# Fitting a helical minibinder to a surface of mixed polarity

A protein surface that mixes nonpolar side chains with carboxylates and exposed backbone poses a chemical problem: a partner must cover the oily patches while replacing the water it strips from the polar groups. Such a site, spread over strands, helices and loops, was presented by an NADH:ubiquinone oxidoreductase 30kDa subunit domain-containing protein from Bacteroidota.

Target sequence: MNRIETSIDKVKDDIRNFYKPDLYHFVVINAVDLGEKIEVQWFFCEYANPSNIIAFCVQINPDEEIPSIRDIVESSWVAEAELVDLMNIKIQNTAKGFVLEPDFESGPLRKKK

Starting minibinder, 73 residues: GKEEIIEFLKREGYSELLIKYAAYRAPPVGQNDDKSLEQLLELLKFFHENPKYATSEYIDPVKEIVEEAEKIN

In silico complex, binder last:
């Protein structure tokens, strides 16, 4: 797995410059609770070599807002909505309540050790 | 890999929709990215145990994604 460590301010441009829909498959967005920080990971793989996983990694404070990449990778909006509701991650222009019914407490999966 | 995840979910009685979504979301080759797989399984477990908390605004796009993936086959 090829980890690309980047920053919240650079990651969208890094992904935009990297992503070519004919060459790369968007896999998933993951958020790992590190305690004081959260690591957000955008995963891609090569169609020609699917075992070659490329991950853009950013460490954030829990209340930091990350950029949306749905204008680059259209299908990513579903994964973004999942992060907002299930992990209580703030994503640009993405409201809570799309995935979870309104009365459920947000971020049920974030309470990981 | 992917086939092992699907067999596990079937054995545990997960819904057809959740199993198909897992097949779409799982890493495409026998890649052992523990963090990505772990998050996927936690998400599936959550909605398996709490189906009433998933909105139709989420479920409908998930169905569309699964149906589109099946058409390519």
């Amino acid at each position: 797995m090829n980890r690309i460590e980047t920053s919240i301010d650079k990651v969208k441009d890094d992904i935009r410059n990297f992503y070519k829909p004919d060459l790369y498959h968007f896999v998933v967005i993951n958020a790992v609770d590190l305690g004081e920080k959260i690591e957000v990971q955008w995963f891609f793989c090569e169609y020609a070599n699917p075992s070659n996983i490329i991950a853009f990694c950013v460490q954030i404070n829990p209340d930091e807002e990350i950029p949306s990449i749905r204008d680059i990778v259209e299908s990513s909006w579903v994964a973004e909505a999942e992060l907002v509701d299930l992990m209580n991650i703030k994503i640009q222009n993405t409201a809570k309540g799309f995935v979870l019914e309104p009365d459920f407490e947000s971020g049920p999966l974030r309470k990981k050790k | 890999g992917k086939e092992e995840i699907i067999e596990f979910l079937k054995r545990e009685g997960y819904s057809e929709l959740l199993i198909k979504y897992a097949a779409y979301r799982a890493p495409p080759v026998g890649q052992n990215d523990d963090k990505s797989l772990e998050q996927l399984l936690e998400l599936l477990k959550f909605f398996h145990e709490n189906p009433k908390y998933a909105t139709s605004e989420y479920i409908d796009p998930v169905k569309e994604i699964v149906e589109e993936a099946e058409k390519i086959n």

Every structure and binding outcome described here came from computation rather than experiment.

In the starting model, binder Y21, R25 and Y58 made polar contacts with target E82. Binder L43, F46 and F47 gathered around target L86, while a binder loop paired with the backbone of target residues 98 to 101. Each mutant was made from the best design so far and compared with it, and substitutions were carried forward only when predicted binding improved. All substituted positions belonged to the binder.

## The target's helices and adjoining loop

Given Y to K at position 24 and I to V at position 65, the mutant was expected to fall far short of the starting design in binding. Binder Y24, in helix 2, had only grazed target S75, and binder I65, in helix 4, had rested against target V78. The mutant could not be placed reliably on the target, so the contacts did not explain the loss or identify the substitution responsible.

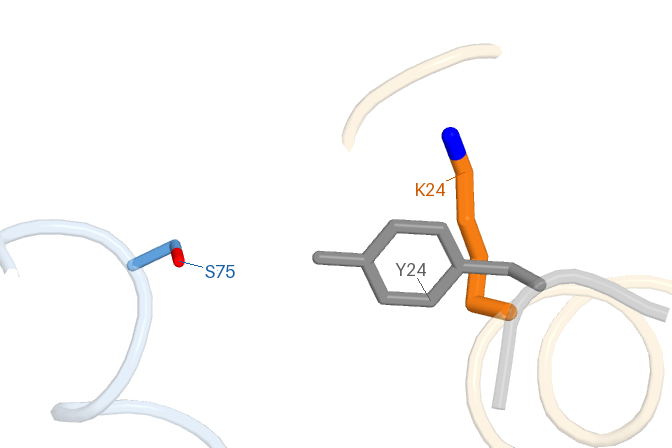
Y to K at position 24 near target S75, overlaid on the earlier pose, with the old side chain gray, the new one orange and the target blue. In every panel, a dashed line is a polar contact in that particular model; the text counts only contacts that most of the models share.

Scoring Y to K at position 53 with P to F at position 61 suggested better binding, and both were kept. In the loop, lysine preserved the tyrosine's backbone hydrogen bond to target E101 and its contact with F104. In helix 4, proline had met only target W77, whereas phenylalanine also reached V78 and F98. Fuller coverage of this nonpolar patch was a plausible cause, although the two substitutions were not separated.

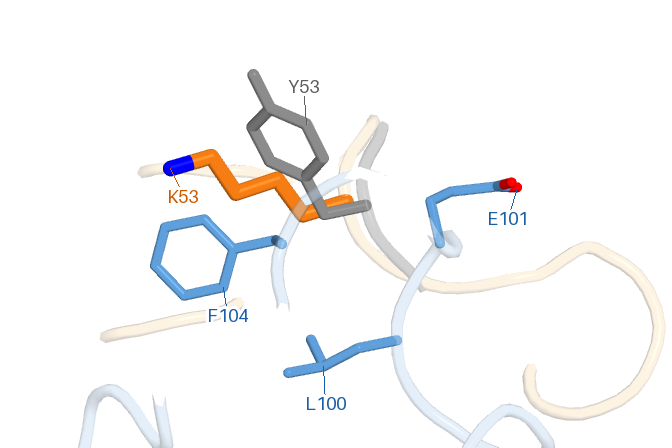
Y to K at position 53, with target L100, E101 and F104.

For the mutant combining F to M at position 46, K to R at position 53 and F to Q at position 61, predicted affinity stayed about level with the best design so far, and none was retained. Binder F46, in helix 3, had covered target L86, L100, P108 and L109; methionine reached only P108. The other two positions kept their partners. Meanwhile the binder shifted, bringing its P28 against target F43 and I53, which may have offset the lost packing.

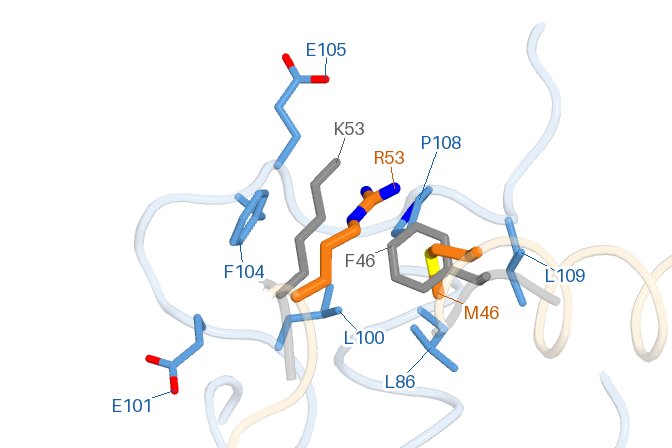
K to R at position 53 and F to M at position 46, with target L86, L100, E101, F104, P108 and L109.

## The strand face and the neighboring helical site

The computed verdict on P to A at position 28 was greatly improved binding, and the alanine was adopted. Proline, in helix 2, had merely skimmed target H25 and P50. The binder now settled into a new pose, with alanine against target F43 and I53 and binder Y24 hydrogen-bonded to target H25 and the backbone of F26. Alanine is compact and has the backbone NH that proline lacks, so it probably let the helix sit more closely against the strands.

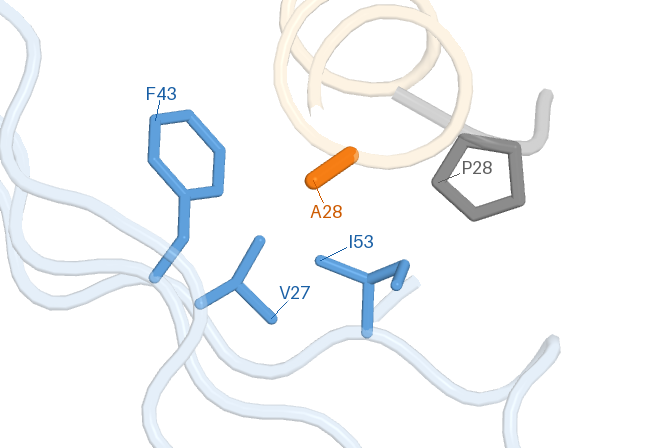
P to A at position 28, with target V27, F43 and I53 and the old binder overlaid on the new pose.

Together, P to K at position 27, F to Y at position 47 and A to V at position 54 left the binder's predicted hold tighter, and all three were carried forward. Positions 27, in helix 2, and 54, in the loop, stayed at the fringe of the interface. In helix 3, phenylalanine had touched target L86 and L100; tyrosine lay against L86 and E82 and hydrogen-bonded to the latter. A hydroxyl-bearing ring suits a leucine beside a carboxylate, though its share of the gain was not isolated.

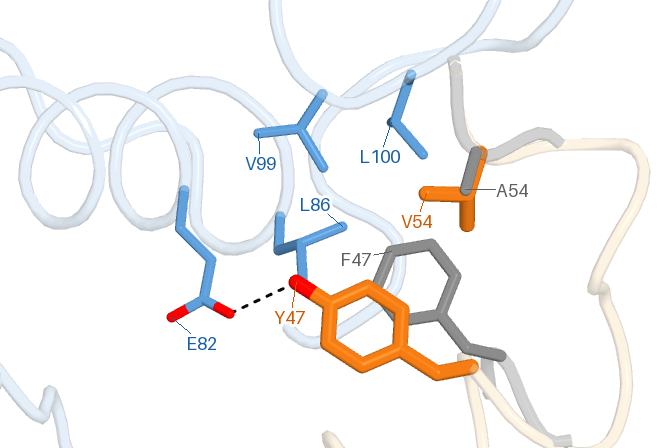
F to Y at position 47 and A to V at position 54, with target E82, L86, V99 and L100.

With S to E at position 36 and F to M at position 61, the mutant was expected to bind far more weakly than the best design so far. Binder S36, in helix 3, had hydrogen-bonded to target Q41 and, through its backbone, to N30. Glutamate kept the Q41 bond, lost the other and brought negative charge near target E39. Since methionine retained the partners of binder F61, crowding and repulsion at position 36 seemed the likelier cause.

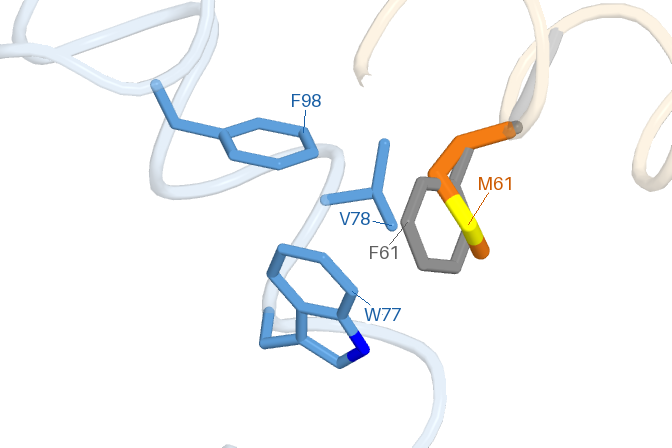
F to M at position 61, with target W77, V78 and F98.

Evaluating Q to S at position 39, K to Y at position 53 and T to S at position 55 suggested essentially unchanged binding in the model, and the mutant was set aside. Position 39, in helix 3, still touched target V32, while its hydrogen bond moved from the backbone of target D33 to that of A31. In the loop, serine gave up threonine's packing against target V99, L100 and E101. Both loop positions kept their hydrogen bonds to the target backbone, which perhaps mattered more.

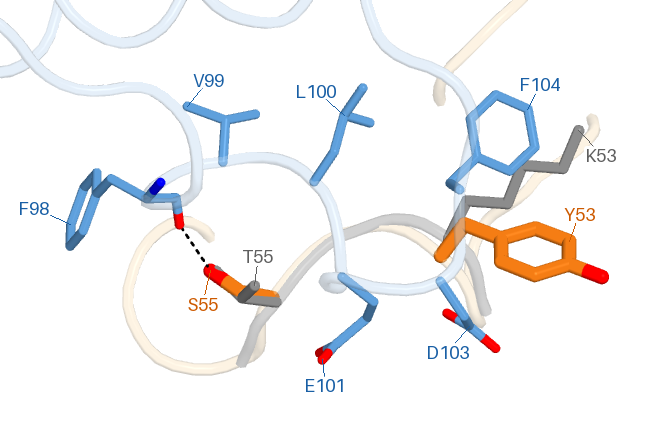
T to S at position 55 and K to Y at position 53, with target F98 to E101 and F104.

For the mutant with I to R at position 65, predicted affinity fell. Isoleucine had by now only slight contact with target V78, whereas arginine reached the backbone of target F26 and V27. One turn away on helix 4, however, binder F61 lost target W77 and F98. The new hydrogen bonds apparently did not repay the disturbed aromatic packing.

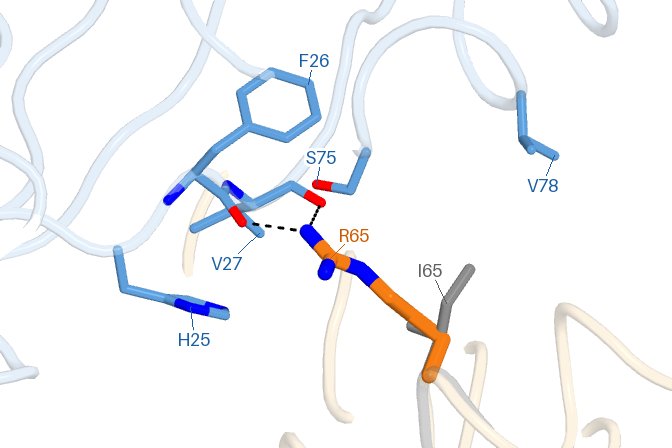
I to R at position 65, with target F26, V27 and V78.

The prediction for Q to W at position 31, N to Q at position 32 and T to I at position 55 was sharply reduced binding. In helix 2, binder Q31 had touched target M1 and I53 and bonded to the S51 backbone, while binder N32 had touched target M1 and F43 and bonded to R3. Neither replacement found a lasting partner. In the loop, isoleucine still packed but had no hydroxyl for the backbone of target F98. Any of these losses could have contributed.

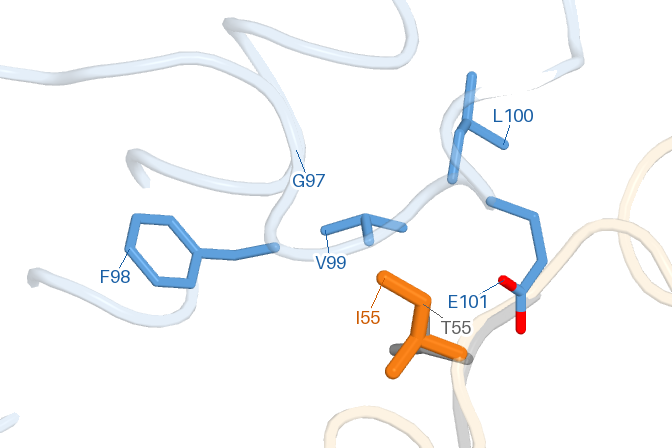
T to I at position 55, with target G97 to E101.

A to M at position 28, combined with I to W at position 72, left the modelled hold much looser than in the best design so far. Methionine kept alanine's partners, target V27, F43 and I53, and added C45, but binder Y24, Q31 and S36 each lost an interaction. In helix 4, tryptophan retained target H25 while giving up target Y47 and P50. The longer side chain at position 28 may have wedged helix 2 outward, although either substitution could have been costly.

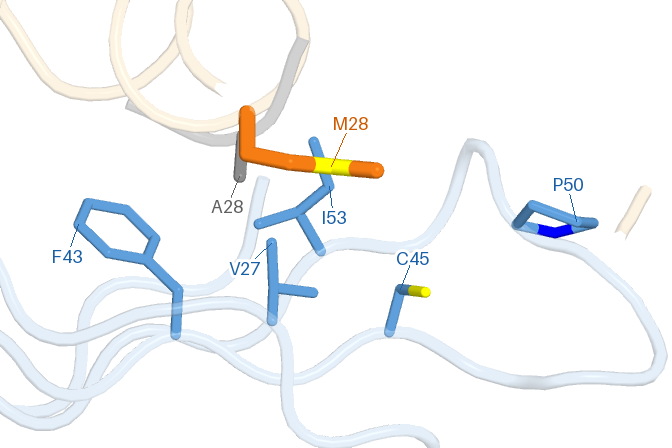
A to M at position 28, with target V27, F43, C45 and I53.

## Binder helices 2 and 3 and the following loop

Given L to E at position 43, the mutant was expected to fall short of the best design so far in binding. This helix 3 leucine had lain against target E82, L86 and L109. Glutamate still touched both leucines but set its carboxylate near that of E82. Repulsion, along with the cost of partly burying a charge, was the likely explanation.

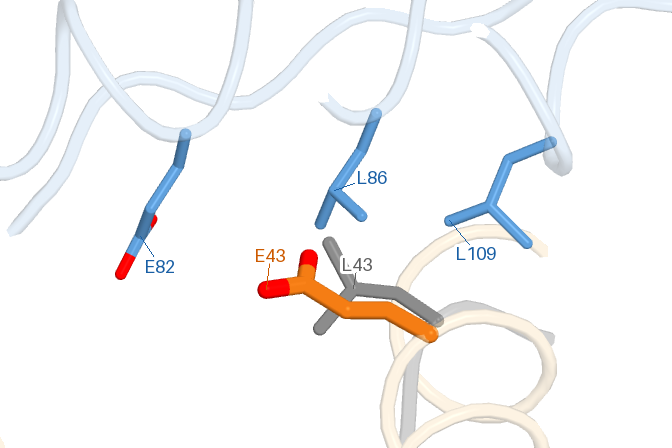
L to E at position 43, with target E82, L86 and L109.

Scoring V to S at position 29 pointed to poorer predicted binding. Valine, in helix 2, had fitted against target N30 and F43, which serine scarcely reached, and the adjacent binder A28 lost target V27. New polar contacts elsewhere did not compensate, suggesting that the branched nonpolar side chain helped to seat the helix.

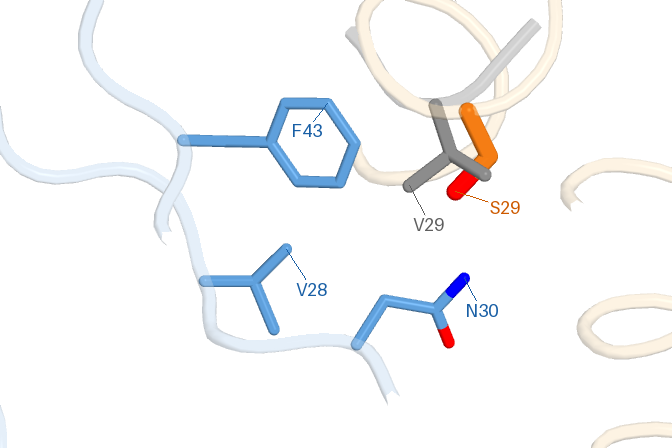
V to S at position 29, with target V28, N30 and F43.

For the mutant with S to Q at position 36, computed affinity dropped. Glutamine preserved the hydrogen bond to target Q41 but not the backbone bond to N30, and binder N32 parted from target M1 and R3. Because glutamine is neutral, the result implied that extra length was a liability here even without a repelling charge.

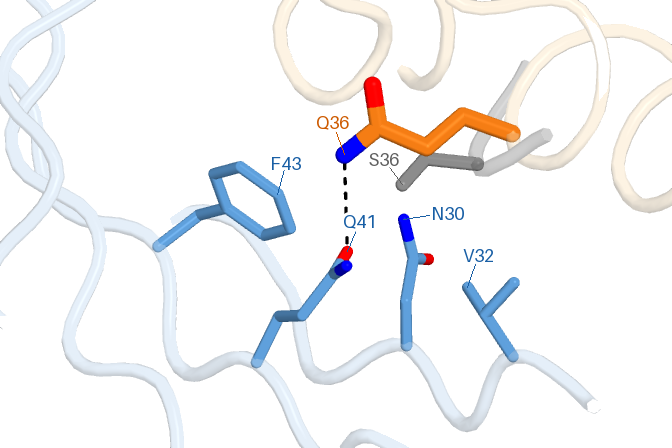
S to Q at position 36, with target N30, V32, Q41 and F43.

The modelled verdict on A to L at position 28 was greatly reduced binding. Leucine touched target V27 and F43 but lost I53; binder Y24 no longer packed against target H25, and binder Q31 lost target M1 and S51. As with methionine, added bulk appeared to unseat the neighbors, and here no second substitution clouded the comparison.

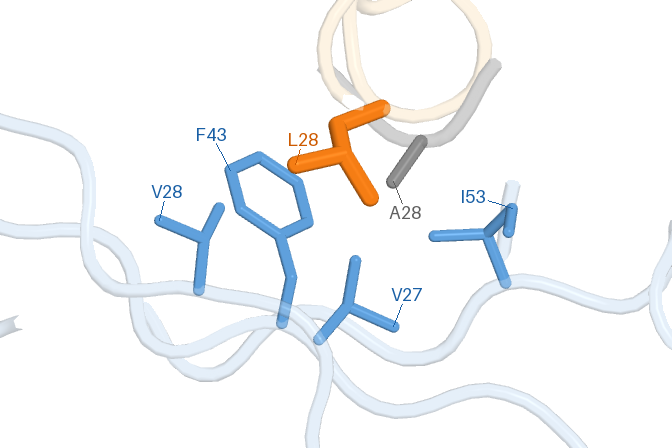
A to L at position 28, with target V27, V28, F43 and I53.

K to R at position 53 left the predicted hold about as it was, so lysine stayed. Both residues lay against target F104 and made the same backbone hydrogen bond with E101. A main-chain bond depends little on the side chain, which probably accounted for the tolerance of this loop position.

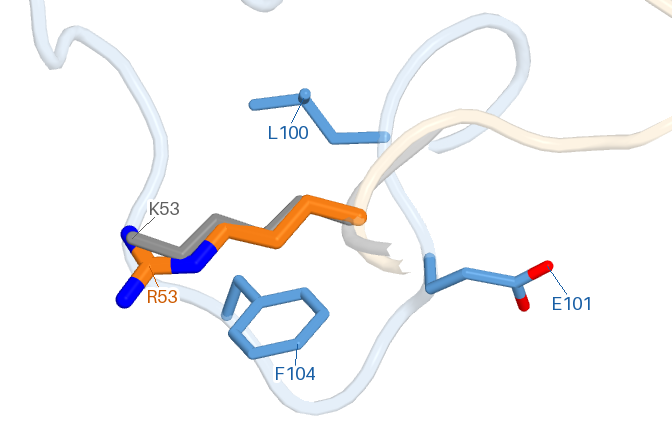
K to R at position 53, with target L100, E101 and F104.

With Y to E at position 47, the mutant was expected to bind less well than the best design so far. The binder's tyrosine had donated a hydrogen bond to target E82 and covered L86. Glutamate did neither and confronted E82 with a like charge, apparently repeating the difficulty met one turn away at position 43.

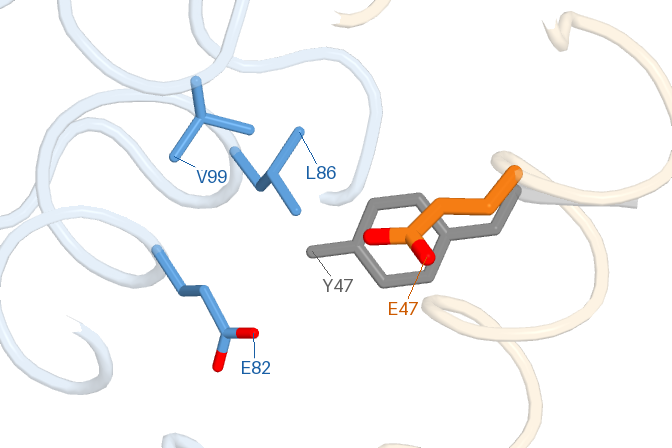
Y to E at position 47, with target E82, L86 and V99.

Modelling K to Y at position 27, L to F at position 40 and F to K at position 46 suggested far poorer binding. Binder K27, in helix 2, and L40, in helix 3, had made only glancing contacts, whereas binder F46 had nestled among target L86, L100 and P108. Lysine would suit that nonpolar patch badly, but no dependable pose emerged and the cause remained uncertain.

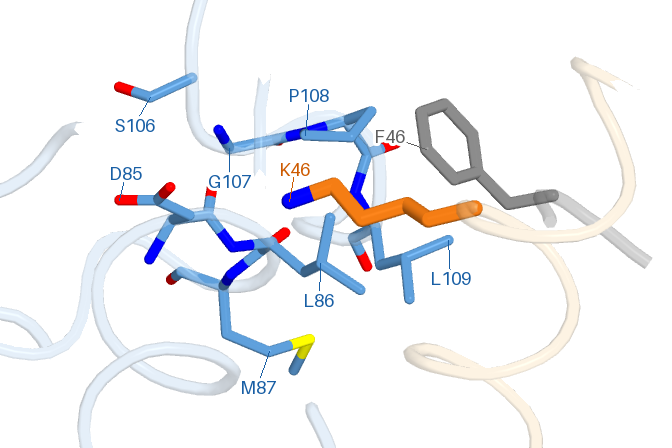
F to K at position 46, overlaid on the earlier pose, with target L86, P108 and L109.

For the mutant with S to H at position 36, predicted affinity declined. Histidine kept the backbone bond to target N30, replaced the hydrogen bond to Q41 with bonds to N30 and E39, and packed against N30, V32 and Q41. Yet binder N32 lost target F43, and binder Q39 lost its bond to target D33. As with glutamate and glutamine, a larger residue seemed to disturb the surrounding fit.

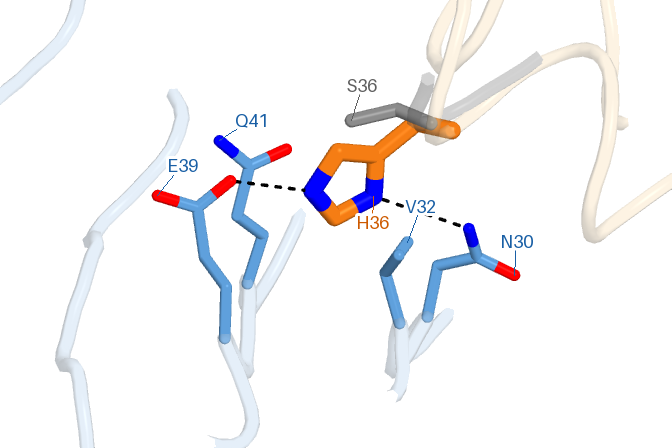
S to H at position 36, with target N30, V32, E39 and Q41.

## The interface as a whole

The best design overall carried P to K at position 27, P to A at position 28, F to Y at position 47, Y to K at position 53, A to V at position 54 and P to F at position 61. It was predicted to bind far better than the starting design, and its interface was modelled with confidence.

Final sequence: GKEEIIEFLKREGYSELLIKYAAYRAKAVGQNDDKSLEQLLELLKFYHENPKKVTSEYIDFVKEIVEEAEKIN

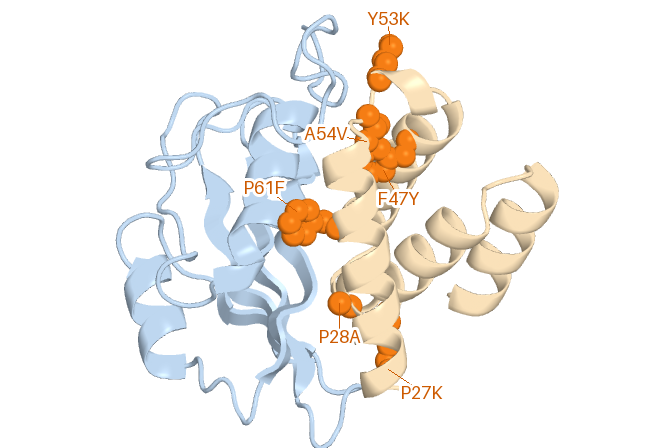
The final complex, with the target pale blue, the binder pale orange and side chains that differ from the start as orange spheres.

Against the target's strands, the predictions favored a close fit made with compact binder residues: alanine at position 28, the clearest single gain, nonpolar valine at 29 and serine at 36. Around them, binder Y24, Q31 and N32 supplied hydrogen bonds and packing. Larger residues at 28 or 36 were disfavored even when they made additional contacts.

Near target E82 and L86, the predictions favored leucine at binder position 43 and tyrosine at 47, with binder R25 and Y58 also engaging the carboxylate; negative charge at 43 or 47 was best avoided. Aromatic rings at binder positions 46 and 61 covered the flanking nonpolar patches, although the evidence for both came from combined substitutions. The binder loop appeared more permissive, accepting several long side chains at position 53 and either threonine or serine at 55 while its hydrogen bonds to the target backbone stayed intact.